# Designing a minibinder against a sigma-70 family sigma factor

The target is a sigma-70 family RNA polymerase sigma factor from Eubacteriales, possibly a single domain of it.

Target sequence: MKKIPITDYLYADSETGAQRLNCSRATRSALKAVLPQVIRRELTPQQRRCLELRFGKMMSQQEIARELHVSQPTVSRHLKTALGTLSNRLYYCKSALSRANDSWIKYLE

Starting binder: GDEDADDRRGVFVPLQAILAIRLFGISPEEERALRSLLAAYEVAKRRGDRRARRRIRRRIRRVL

All structures and binding changes here are computed predictions, not measurements.

## Gln16 to Glu

The first candidate changes Gln16 to Glu in the binder's first helix, where the glutamine packs against target Lys32. This variant shows reduced predicted binding, and no reliable bound arrangement emerges. An acid beside a lysine seems reasonable, but there are no contacts to explain the result. The starting design remains the incumbent, our best design so far.

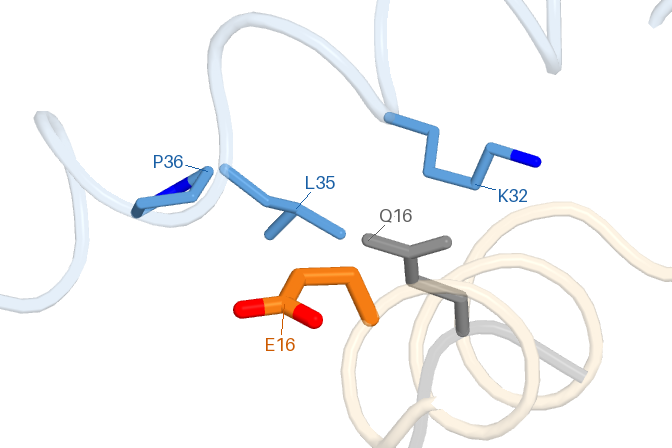
Gln16 to Glu near target Lys32, Leu35 and Pro36, with the old side chain gray, the new one orange and target residues blue. Each close-up shows one of several predicted models, with close polar atoms joined by dashes; the text follows the consensus of the predictions, so the two can differ.

## Glu31 to Phe

Glu31, in the binder's second helix, forms a salt bridge with target Arg20. If Glu31 to Phe is introduced, binding is expected to weaken. Again the binder cannot be placed with confidence. Losing the charge pair is a plausible cause, and Glu31 stays.

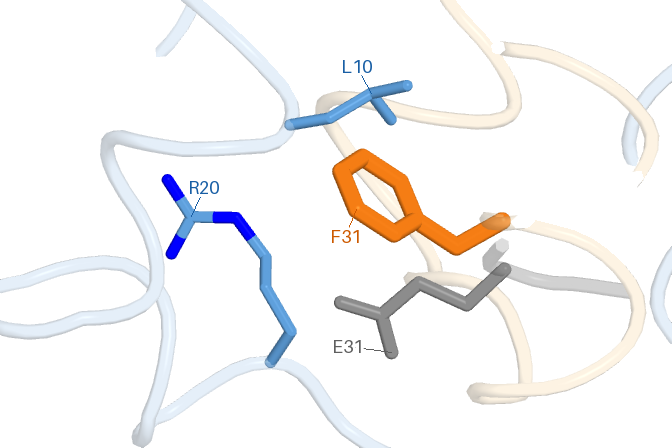
Glu31 to Phe near target Leu10 and Arg20.

## Pro14 to Val

Pro14, in the binder's first helix, only grazes target Ile6 and Phe55. With Pro14 to Val, predicted binding comes out stronger than for the incumbent. Valine packs against both residues, and binder Asp7 gains a salt bridge to target Lys57. Valine probably fills this hydrophobic patch better while restoring the backbone hydrogen bond that proline denies a helix. This candidate becomes the incumbent.

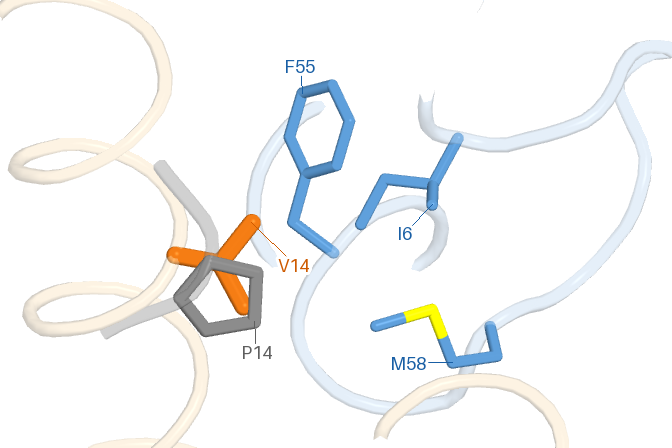
Pro14 to Val near target Ile6, Phe55 and Met58.

## Leu15 to Ala

Binder Leu15 rests against target Leu51, Phe55 and Leu86. With Leu15 to Ala in place, the binder is predicted to underperform the incumbent. Alanine loses these contacts and merely brushes target Leu35, probably leaving a hydrophobic hollow unfilled. Leu15 stays.

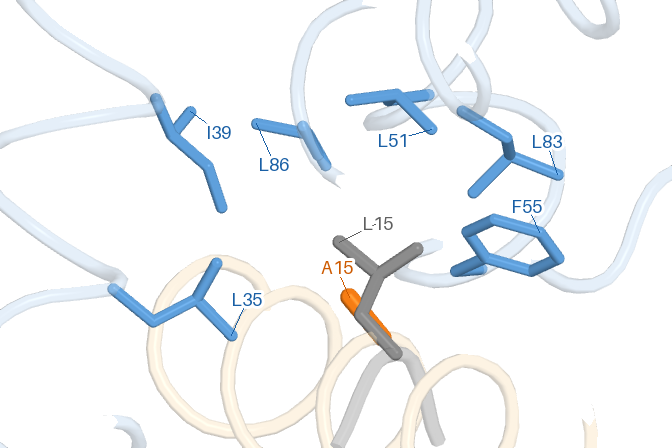
Leu15 to Ala near target Leu35, Leu51, Phe55 and Leu86.

## Gln16 to Glu, alongside Val14

Gln16 to Glu now enters a binder carrying Val14, in which Gln16 still lies against target Lys32. The variant shows improved predicted binding and becomes the incumbent. Glutamate keeps that packing and may benefit from the lysine's positive charge, although no salt bridge appears. The same substitution fares worse with Pro14, so its value depends on the surrounding design, perhaps on how well the helix is seated.

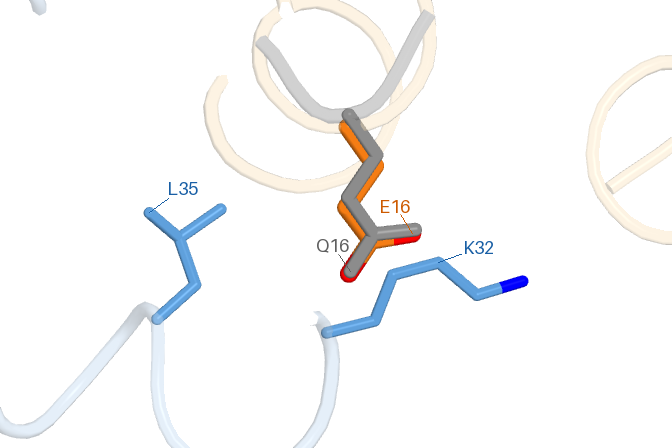
Gln16 to Glu near target Lys32 and Leu35.

## Glu16 to Asn

The next candidate changes binder Glu16 to Asn at the same contact with target Lys32. If asparagine is introduced, modelled binding weakens. It still packs on the lysine, so the contacts alone do not explain the drop. Its lack of charge and poorer fit to a helix may both contribute. Glu16 stays.

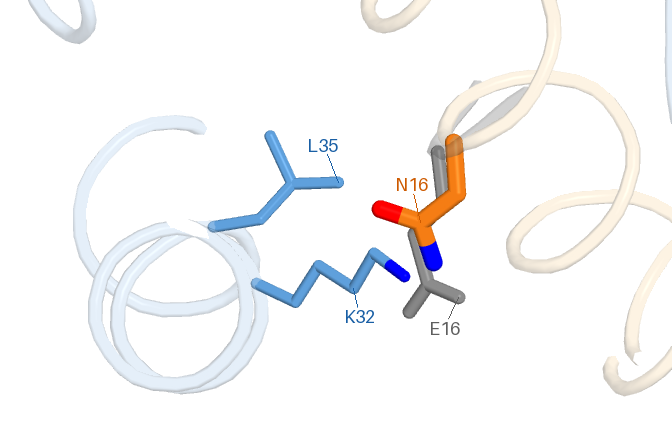
Glu16 to Asn near target Lys32 and Leu35.

## Arg46 to Lys

Arg46, in the binder's second helix, makes a salt bridge with target Glu63 and a hydrogen bond to the backbone of Met58, while sitting near the like-charged Lys3. With Arg46 to Lys, predicted binding is about equal to the incumbent's. Lysine loses both bonds and remains near Lys3, suggesting that those bonds add little overall. Arg46 is retained.

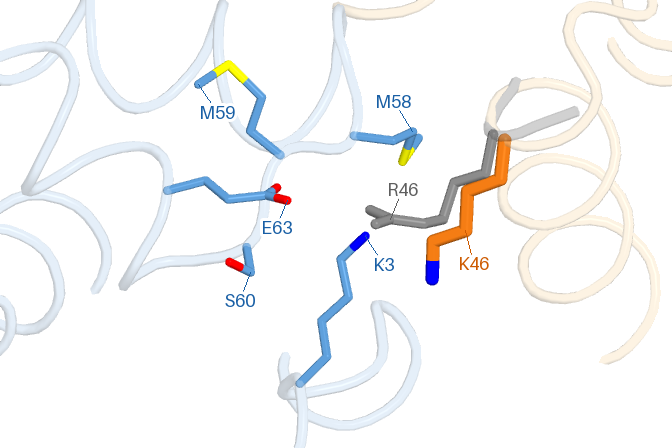
Arg46 to Lys near target Lys3, Met58 and Glu63.

## Val14 to Ile

Binder Val14 packs against target Ile6 and Phe55. With Val14 to Ile in place, the binder matches the incumbent in predicted binding. Isoleucine keeps these partners and also reaches target Met58. The patch appears to accept either branched side chain without rewarding the extra carbon, and Val14 stays.

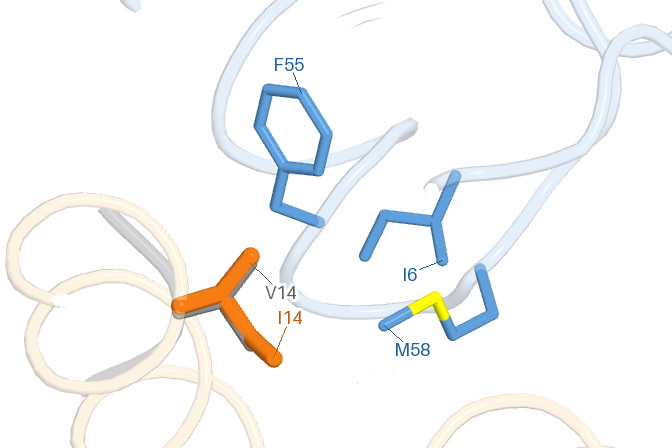
Val14 to Ile near target Ile6, Phe55 and Met58.

## Ile18 to Val

Ile18, in the binder's first helix, touches target Tyr9, Leu10 and Phe55. The Ile18 to Val variant shows reduced predicted binding. Valine holds Leu10 and Phe55 but loses Tyr9, and binder Glu42 stops packing on target Ile6. Despite gains elsewhere, isoleucine's extra reach seems useful here, and it is kept.

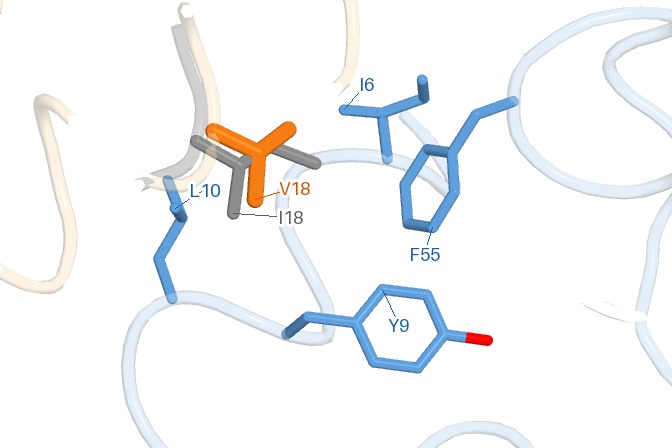
Ile18 to Val near target Ile6, Tyr9, Leu10 and Phe55.

## Lys45 to Leu

Lys45, in the binder's second helix, lies along target Lys57 and Met58. If Lys45 to Leu is introduced, binding is expected to weaken. Leucine touches only Met58, while binder Tyr41 loses that methionine and binder Asp4 loses its salt bridge to target Lys57. Lysine's long, flexible chain may suit this edge of the site better, and it stays.

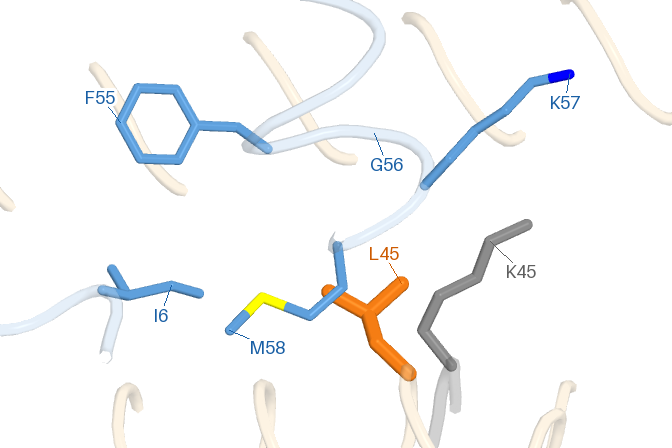
Lys45 to Leu near target Lys57 and Met58.

## Ile21 to Met

Binder Ile21 packs on target Leu10 and Tyr11, and its backbone hydrogen-bonds to target Arg20. With Ile21 to Met, computed binding comes out level with the incumbent's. Methionine makes no lasting contact, and nearby backbone hydrogen bonds to target Leu21 disappear. Binder Leu23, however, picks up target Tyr91 and Lys94, which may compensate. Ile21 is retained.

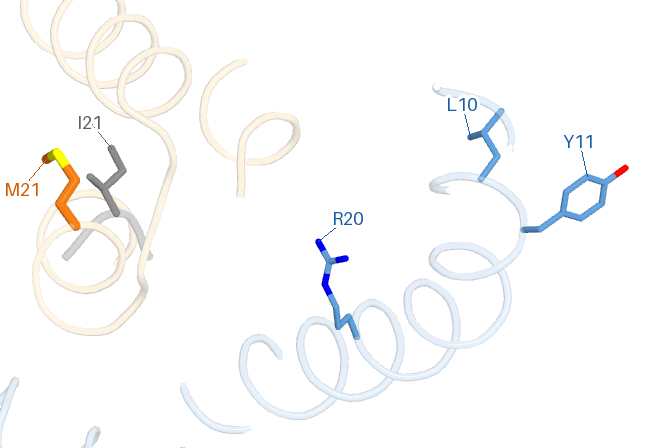
Ile21 to Met near target Leu10, Tyr11 and Arg20.

## Leu19 to Ile

Leu19, in the binder's first helix, sits against target Leu35, Leu86 and Leu90. With Leu19 to Ile in place, the binder is predicted to fall behind the incumbent. Isoleucine loses Leu86, and binder Ile18 loses target Tyr9. The two side chains are the same size, so branching closer to the backbone probably spoils the fit. Leu19 stays.

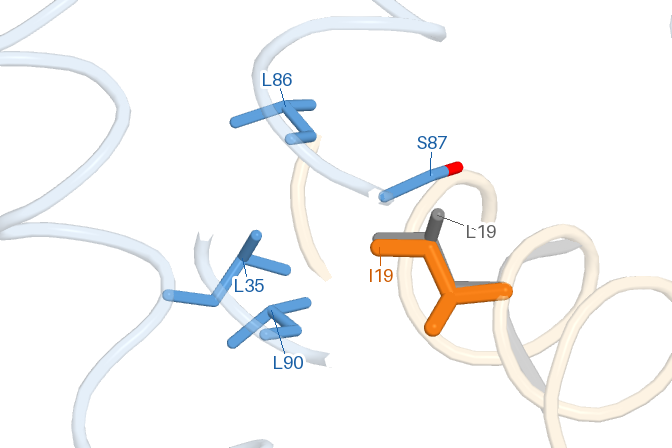
Leu19 to Ile near target Leu35, Leu86 and Leu90.

## Leu19 to Val

This candidate changes binder Leu19 to Val against the same cluster of target leucines. The variant shows weaker predicted binding than the incumbent. Valine reaches only Leu90, losing Leu35 as well as Leu86. Both substitutions suggest that the pocket needs leucine's reach and shape, so Leu19 is kept.

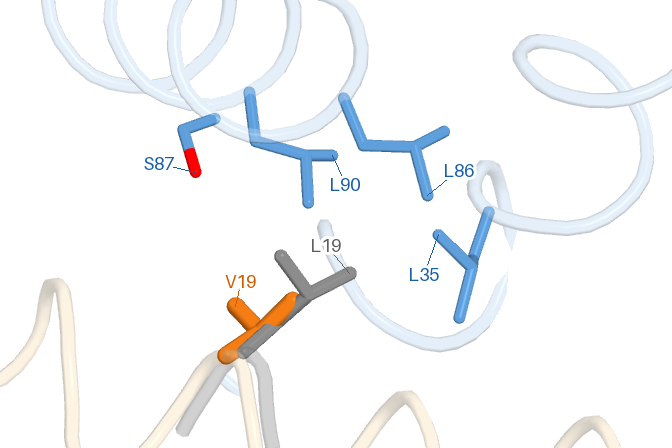
Leu19 to Val near target Leu35, Leu86 and Leu90.

## Val11 to Asn

In the incumbent, Val11 of the first helix touches target Glu52. If Val11 to Asn is introduced, modelled binding weakens. Asparagine contacts target Gly56 instead, and binder Asp4 and Asp7 lose their salt bridges to target Lys57. A small polar residue may anchor this end of the helix poorly. The substitution is dropped.

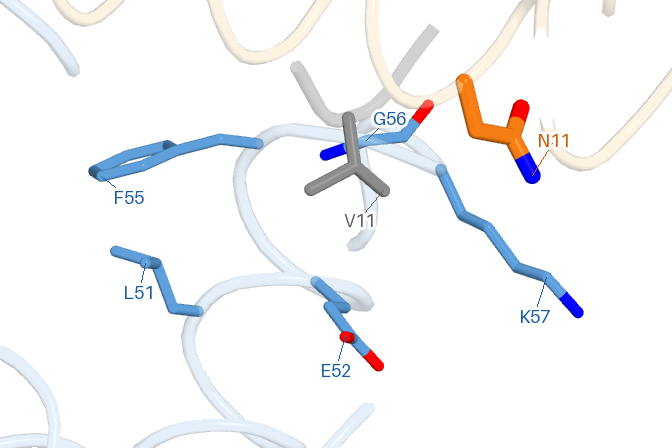
Val11 to Asn near target Glu52, Gly56 and Lys57.

## Glu42 to Ser

Glu42, in the binder's second helix, forms a salt bridge with target Arg54, hydrogen-bonds to the backbone of Ile6, and packs on Ile6 and Met58. With Glu42 to Ser, predicted binding comes out weaker than for the incumbent. Only the Met58 contact survives. Serine is uncharged and probably too short to reach either polar partner, so Glu42 stays.

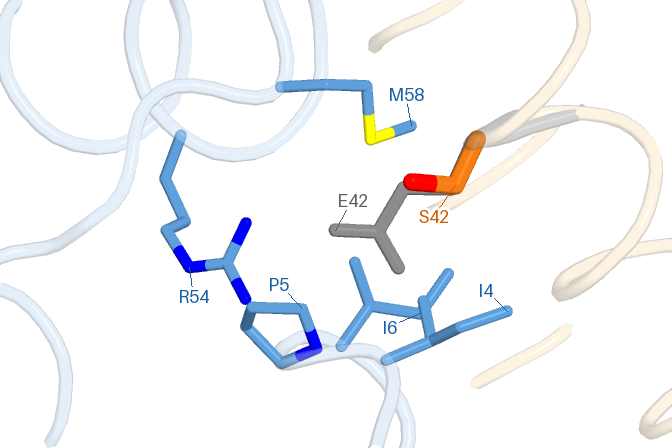
Glu42 to Ser near target Ile6, Arg54 and Met58.

## Val11 to Phe

This candidate changes binder Val11 to Phe, where valine's only target partner is Glu52. With phenylalanine in place, the binder is predicted to outperform the incumbent. The ring keeps Glu52 and adds target Ile39, Leu51 and Phe55. Binder Phe12 gives up Ile39, while binder Leu15 trades Leu51 and Phe55 for target Leu35. The ring probably fills a hydrophobic pocket that valine cannot reach, and this candidate becomes the incumbent.

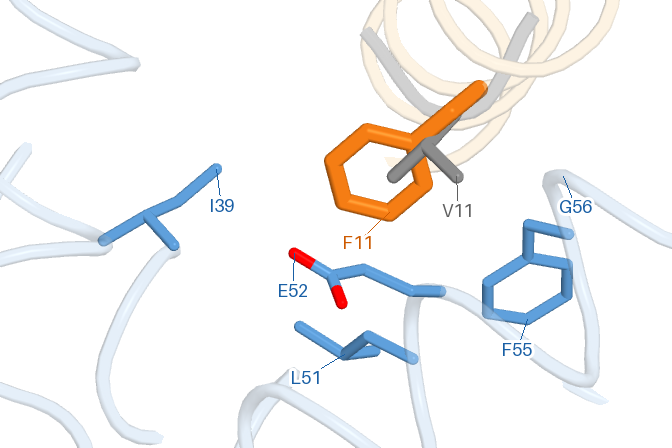
Val11 to Phe near target Ile39, Leu51, Glu52 and Phe55.

## The final design

The best design overall carries Pro14 to Val, Gln16 to Glu and Val11 to Phe. Its predicted binding is far better than that of the starting design, and its interface is modelled with confidence.

Final binder: GDEDADDRRGFFVVLEAILAIRLFGISPEEERALRSLLAAYEVAKRRGDRRARRRIRRRIRRVL

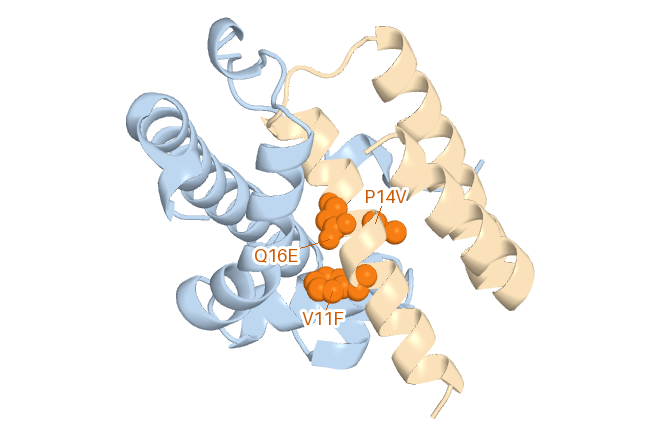
The final complex, with the target pale blue, the binder pale orange and side chains that differ from the start as orange spheres.

## What the predictions favor

The predictions favor a hydrophobic face on the binder's first helix. Position 11 suits a large aromatic against target Ile39, Leu51 and Phe55, and position 14 suits valine or isoleucine beside target Phe55. Positions 15 and 19 favor leucine against target Leu35 and Leu86, while position 18 favors isoleucine over valine.

Around this core, the binder does best with long, charged side chains: Glu42 for target Arg54 and the Ile6 backbone, Lys45 along target Lys57 and Met58, and Glu16 beside target Lys32 once Val14 is present. Binder Glu31 is also worth keeping, although its salt bridge is absent from the final model. Positions 21 and 46 tolerate the conservative substitutions tried.

The predictions argue against proline at binder position 14, asparagine at 11 or 16, shorter side chains at 15, 18 or 42, and branching near the backbone at 19. They also disfavor trading the charges at 31 and 45 for hydrophobic groups.